The target was a PaaI family thioesterase from Acidobacteriota: MEGTIMNDLKEKALEIFRRVPYINLLQMELIEVKPGAATLELKIRDELKQPQGLLHGGAISSLIDTATAFAAATMLENGENAFTSNLTVHFLRSVKEGKVICKAKVIKSGKRLITVSADVLNESDELVATSLTSYSRN

The starting binder was a nanobody, numbered sequentially along its chain: EVQLQASGGGLVQPGGSLRLSCAASGITVSNYSMSWYRQAPGKQREVVATILPSGSTQYQDSVEGRFTISRDMAKNTVYLQMNSLKPEDTAVYFCNALNLNNINDAYWGQGTQVTVSS

In silico complex, binder last:
């Protein structure tokens, strides 16, 4: 075994996290990744708020897009890529402070399309947003 | 089959230079995040330099200004130019390819030894 363990999905995902500028711009954090699922977290900062002081829907959407991408990627073979074909978000509850957690789960991994659901929860486990996202695999 | 062939290591005096090469086959280097890692005896492997598909580069603080990562698209090869080498740069250096959009699509090359010693 080499001196660095690179055989855990979470360790591979963290390498991607370190290298993607947008993930670092928003300071999204990886909590868990496993086959067909990913959980990410976002701390609410003033820069992420809309003018009334609520977490911006764009920040919530970015968290969802990132979490669902990681979940979908676990279903891919070597040499494959997947691209978001649509992202539908329903905003159900505002959130002002603390953090939000996004739990993404693959609903179906088809030959051409991977469908991923995601729920965004506040610190009280209340649903802030829910989404259905599709990825075209090629 | 994907292969990453690292070469260019050797013995060099402090202050000297070396150029490492990573020739890739089975992938196109510009589609991957390409990195050089190093591992010194008794230490964990660490990332030294990365070139993203966009061409943007990232460096470990200890090598910034001394090392340059680059790629030659025509030769499908990634380079690490190492200048002003120090004894603490002594390590086995590894080439890595990582698909930023596919967690399951990653490759490692065999190491090449770099020794900086009087």
């Amino acid at each position: 075994m080499e001196g660095t363990i690179m055989n855990d999905l979470k360790e591979k995902a963290l390498e991607i996290f370190r290298r993607v500028p947008y993930i670092n711009l928003l300071q999204m954090e990886l909590i868990e990744v496993k086959p067909g699922a990913a959980t990410l977290e976002l701390k609410i900062r003033d820069e992420l708020k809309q003018p009334q002081g609520l977490l911006h829907g764009g920040a919530i959407s970015s968290l969802i897009d990132t979490a669902t991408a990681f979940a979908a990627a676990t279903m891919l073979e070597n040499g494959e890529n997947a691209f978001t074909s649509n992202l539908t978000v329903h905003f159900l509850r505002s959130v002002k402070e603390g953090k939000v957690i996004c739990k993404a789960k693959v609903i179906k991994s088809g030959k051409r399309l991977i469908t991923v659901s995601a729920d965004v929860l506040n610190e009280s486990d209340e649903l802030v947003a829910t989404s259905l996202t599709s990825y075209s695999r090629n | 089959e994907v292969q990453l062939q690292a070469s260019g290591g050797g013995l060099v005096q402090p202050g000297g230079s070396l150029r490492l090469s990573c020739a890739a086959s089975g992938i196109t280097v510009s589609n991957y995040s390409m990195s050089w890692y190093r591992q010194a005896p008794g230490k964990q492997r660490e990332v030294v330099a990365t070139i993203l598909p966009s061409g943007s580069t990232q460096y470990q603080d200890s090598v910034e200004g001394r090392f340059t990562i680059s790629r030659d698209m025509a030769k499908n090869t990634v380079y690490l130019q190492m200048n002003s080498l120090k004894p603490e740069d002594t390590a086995v250096y590894f080439c890595n390819a990582l698909n930023l959009n596919n967690i399951n699509d990653a490759y490692w090359g065999q190491g090449t030894q770099v020794t900086v010693s009087s």

Every structure and binding outcome described here was predicted by a model, not measured.

The first step changed N to S at position 104, in the binder's CDR3 loop, and the predicted effect was negative. N104 had hydrogen-bonded to the backbone of target T74 and L76. The shorter serine reached only L76, and neighbouring binder I103 lost contact with T74, suggesting a looser loop. The starting design remained the parent sequence, the best so far and the basis for the next change.

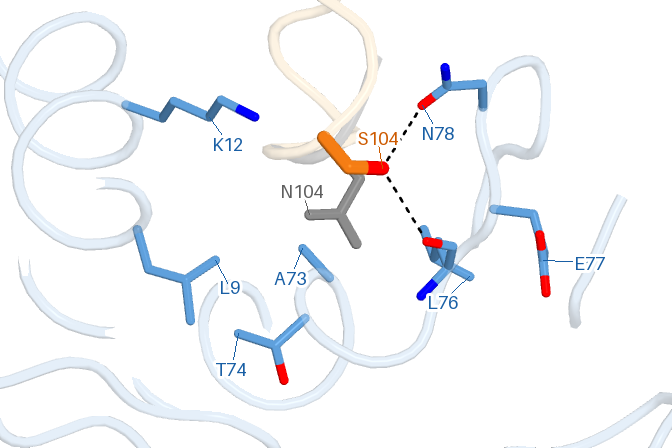
N to S at position 104 near target T74 and L76, with the old side chain gray, the new one orange and target residues blue. Each close-up shows one of several predicted models, with close polar atoms joined by dashes; the discussion ignores those that don't recur across predictions.

The second step combined S to K at position 35 in CDR1, T to A at position 50 in CDR2, and, in CDR3, N to D at position 96 and L to P at position 100. It scored far below the parent sequence. The original residues had all touched target R19, N96 only faintly, and the model could no longer place the binder reliably. A lysine beside arginine or a backbone-constraining proline could have been responsible, but no change was tested alone.

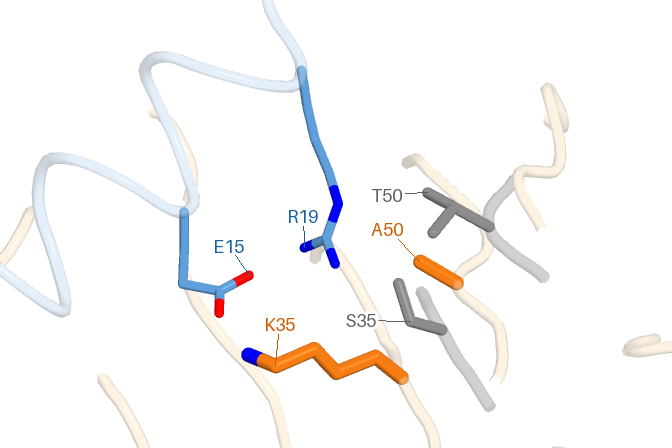
S to K at position 35 and T to A at position 50, with target E15 and R19.

Changing N to S at position 102, in CDR3, was predicted to weaken binding. Serine still rested against target L76 but lacked asparagine's hydrogen bonds to the backbone of E77 and E80. Binder N104 lost its bonds to the target backbone too, and new bonds elsewhere apparently did not compensate.

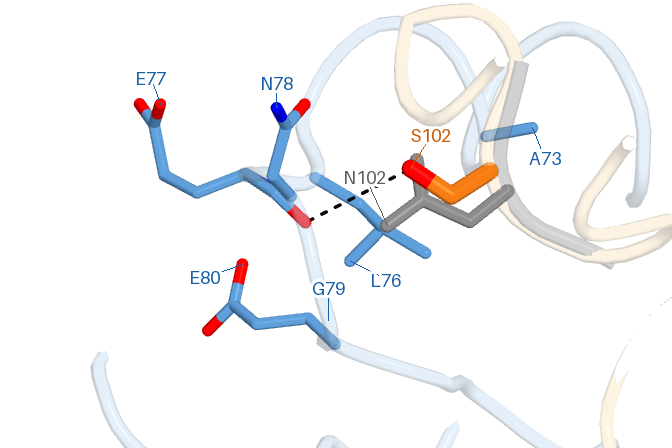
N to S at position 102, with target L76, E77 and E80.

Next came S to E at position 33, L to W at position 52, N to W at position 101 and N to H at position 104, spanning all three CDRs. The predicted loss was large. Binder S33 and L52 had engaged target R19, N101 had grazed the surface, and N104 had bonded to the target backbone. With no dependable pose for the variant, the contacts could not explain the loss.

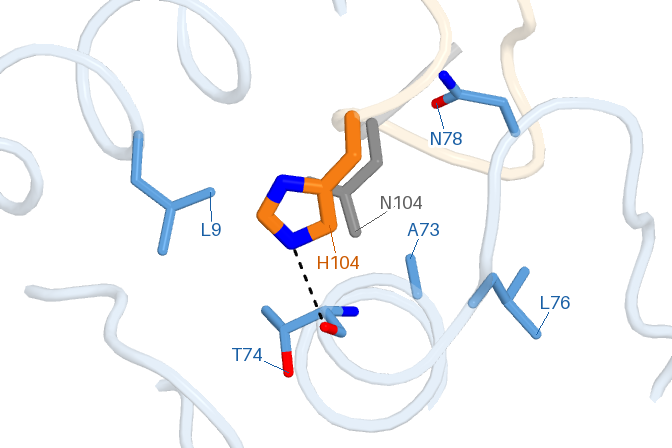
N to H at position 104, with target T74, L76 and N78.

In CDR2, L to I at position 52 gave a predicted gain. Leucine had lain against target R19, whereas isoleucine met P21, and binder Q58 moved its hydrogen bond from the backbone of target R19 to that of R18. Branching closer to the main chain may have fitted the nonpolar proline ring better. This variant became the parent sequence.

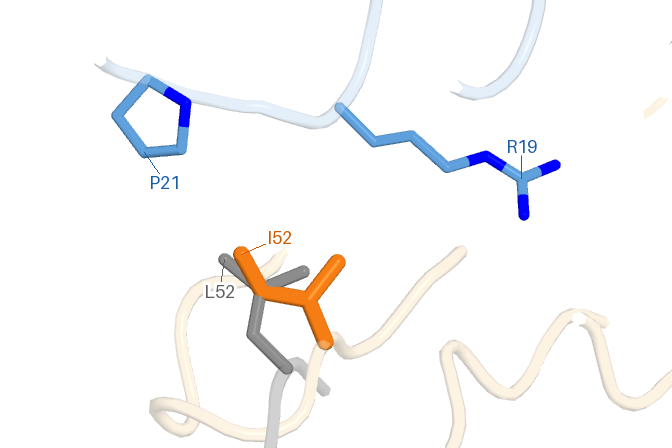
L to I at position 52, with target R19 and P21.

The following step, D to L at position 105 in CDR3, had a strongly negative predicted effect. Aspartate had leaned on target N78 and hydrogen-bonded to the backbone of G79. A leucine side chain cannot make that bond, a plausible cause, although the new complex was too uncertain to interpret.

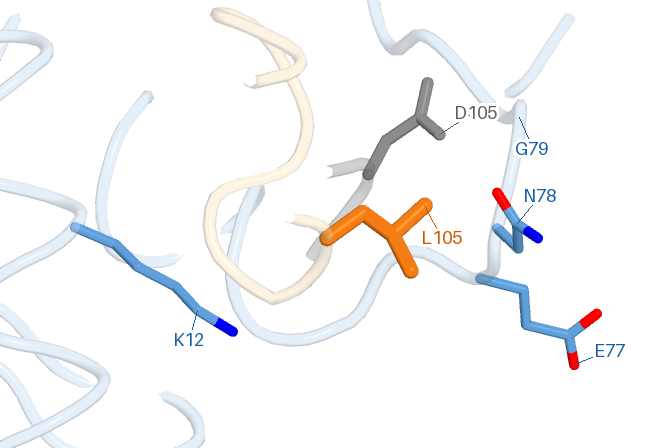
D to L at position 105, with target E77, N78 and G79.

With I to T at position 103, also in CDR3, the design scored below the parent sequence. Isoleucine had nestled among the target's helical residues L9, K12, A13, I16, A73 and T74. Threonine touched only K12, A13 and F70. Being smaller and polar, it probably suited this largely hydrophobic pocket less well.

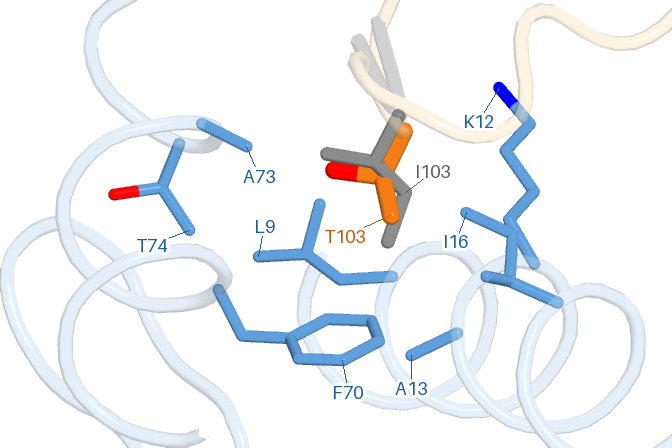
I to T at position 103, with target L9, K12, A13, I16 and F70.

Changing L to H at position 100 was predicted to weaken binding greatly. This CDR3 leucine had covered target I16 and R19. Histidine kept I16 but exchanged R19 for V20, while binder I52 came away from target P21. A flat, polar ring seemed a poor substitute for an aliphatic side chain, even though binder Y37 picked up a hydrogen bond to target E15.

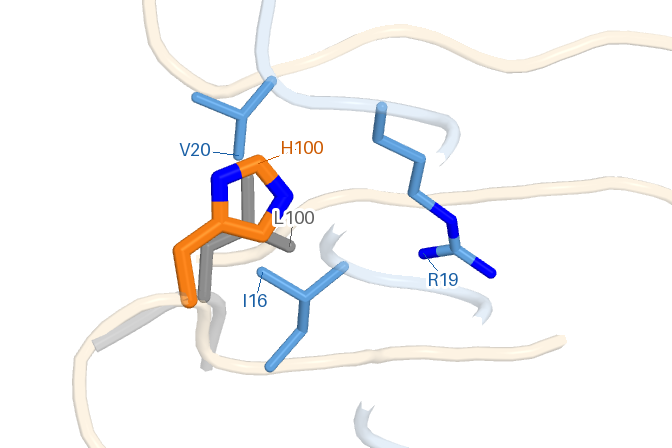
L to H at position 100, with target I16, R19 and V20.

Further along CDR3, A to D at position 106 scored far above the parent sequence. Alanine had only brushed target K12, but aspartate formed a salt bridge with it. Placing a negative charge beside that lysine most likely accounted for the gain, and the change was carried forward alongside I52.

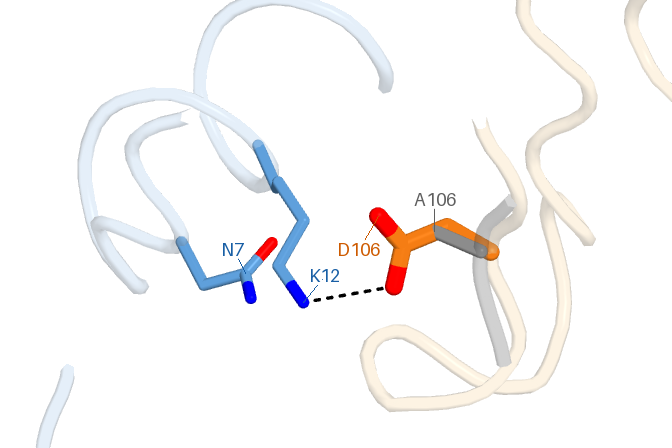
A to D at position 106, with target N7 and K12.

On this updated parent sequence, D to L at position 105 was tried again, and again brought a large predicted loss. Leucine lay against target N78, but the hydrogen bond to the G79 backbone was gone, and binder L100 lost touch with target R19. The same outcome in two backgrounds suggested that this target loop favored a polar partner.

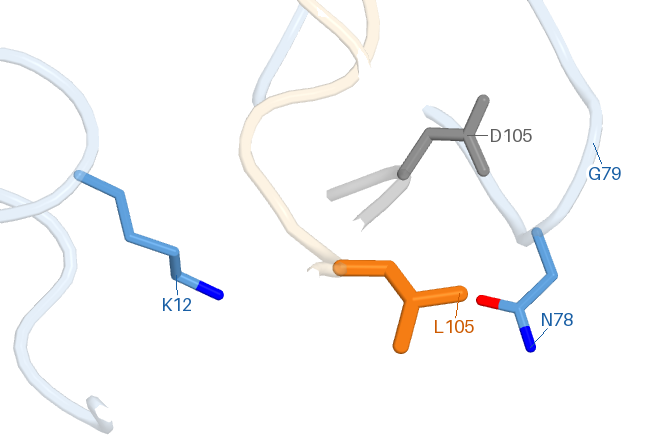
D to L at position 105, with target K12, N78 and G79.

The next step joined N to S at position 31 and S to A at position 35, in CDR1, with I to V at position 103 and N to M at position 104, in CDR3. Together they were predicted to strengthen binding. Position 31 had no lasting contact before or after, and A35 gave up serine's hydrogen bond to target R19. V103 let go of target A73 and T74 but kept L9, K12, A13 and I16, along with its own backbone's hydrogen bond to K12. M104 traded hydrogen bonds for packing against target T74.

Methionine may have covered surface that valine vacated, offering nonpolar contact that serine at 104 had not, but no single change could be credited. All four entered the parent sequence.

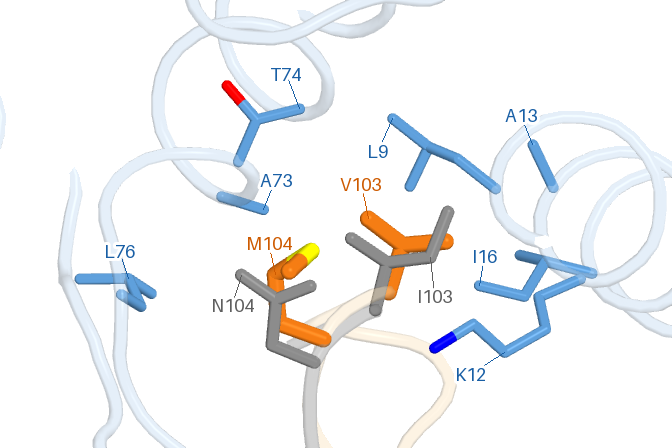
I to V at position 103 and N to M at position 104, with target L9, K12, I16 and T74.

For V to Q at position 103, the predicted effect was sharply negative. Where valine had sat in the helical pocket, glutamine only skimmed target L9, K12 and N78. The binder shifted, bringing CDR1 against target G79 and N81 while losing contacts with R19 and P21. As with threonine, the pocket appeared to disfavor a polar group.

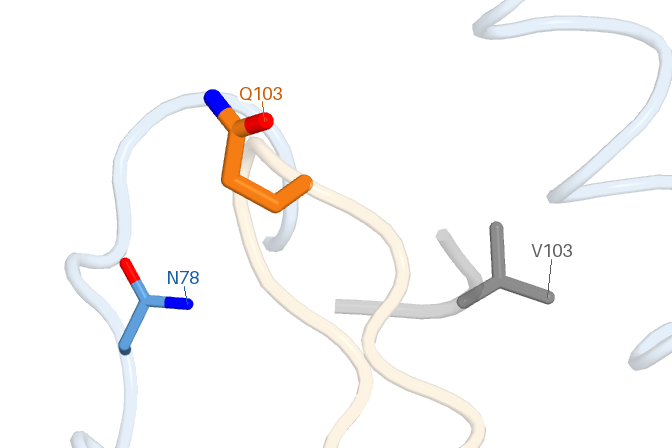
V to Q at position 103 near target N78, with the old binder overlaid on the new pose.

A change of L to H at position 98, in CDR3, scored far below the parent sequence. Leucine had pressed against target I16, which histidine hardly reached. The pose moved, and despite new contacts elsewhere, binder S33 and T50 parted from target R19, and binder I52 from target P21. The nonpolar contact with I16 may have helped to hold the whole binder in position.

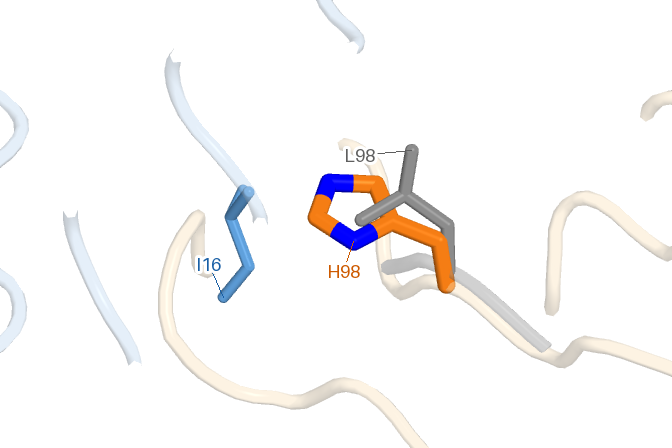
L to H at position 98 near target I16, with the old binder overlaid on the new pose.

Then D to Y at position 105 produced a large predicted loss. Tyrosine lay along target E77 and N78 and hydrogen-bonded to the backbone of L76 instead of G79. The binder moved, and its L100 left target I16 and R19. Hydrogen bonding alone was evidently insufficient, so aspartate's size, charge or particular bond to G79 probably mattered.

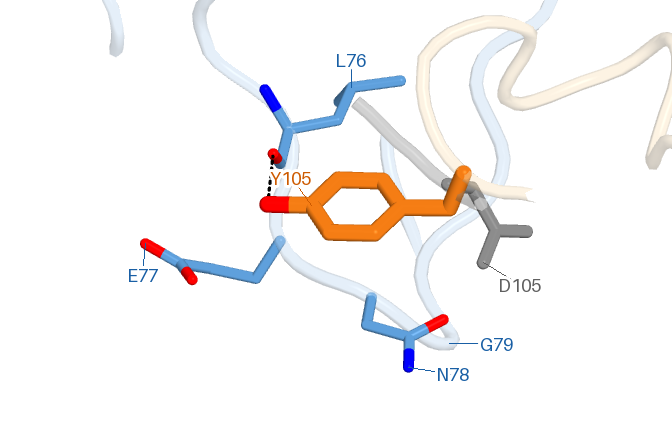
D to Y at position 105, with target L76, E77, N78 and G79.

Changing V to F at position 103 was predicted to weaken binding substantially. Phenylalanine kept valine's packing partners and added target V33, F70, A73 and T74, but its backbone no longer bonded to K12. Binder M104 and D106 also lost their packing against target T74 and K12, respectively. The bulky ring may have filled the pocket at its neighbours' expense.

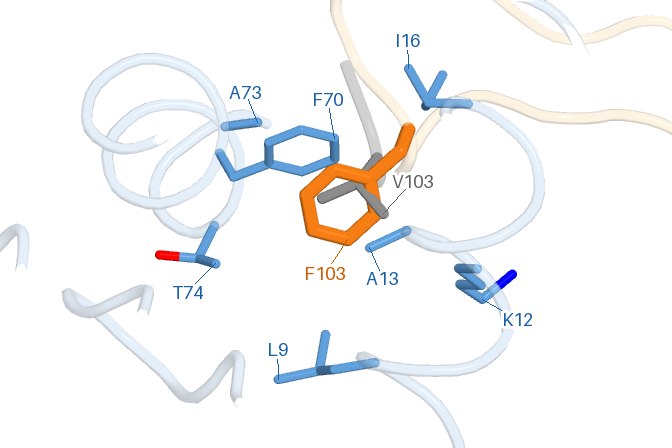
V to F at position 103, with target K12, I16, F70, A73 and T74.

The best design therefore carried S31, A35, I52, V103, M104 and D106. It scored far above the start, with a confidently predicted interface, and had this sequence: EVQLQASGGGLVQPGGSLRLSCAASGITVSSYSMAWYRQAPGKQREVVATIIPSGSTQYQDSVEGRFTISRDMAKNTVYLQMNSLKPEDTAVYFCNALNLNNVMDDYWGQGTQVTVSS

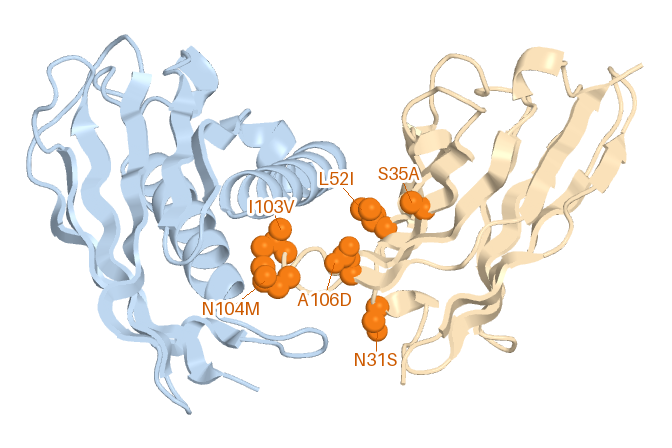
The final complex, with the target pale blue, the binder pale orange and side chains that differ from the start as orange spheres.

Overall, the predictions favored a binder whose CDR3 set aliphatic side chains against the target's helices: leucines at 98 and 100 over target I16, and a compact valine or isoleucine at 103 among L9, K12, A13 and I16. Around them, they favored asparagine at 102 and aspartate at 105 to bond with the backbone of the target's E77 to E80 loop, and aspartate at 106 to pair with target K12. Methionine at 104 fitted against target T74, though it was supported only as part of a group. Outside CDR3, binder S33 and framework Y37 offered hydrogen bonds to target R19 while binder T50 packed against it, and binder I52 and Q58 met target P21 and the R18 backbone.

The predictions argued against histidine at 98 or 100, polar or bulky aromatic residues at 103, serine at 102 or 104, and leucine or tyrosine at 105. Extra contacts did not ensure a predicted gain when established ones were lost along the way.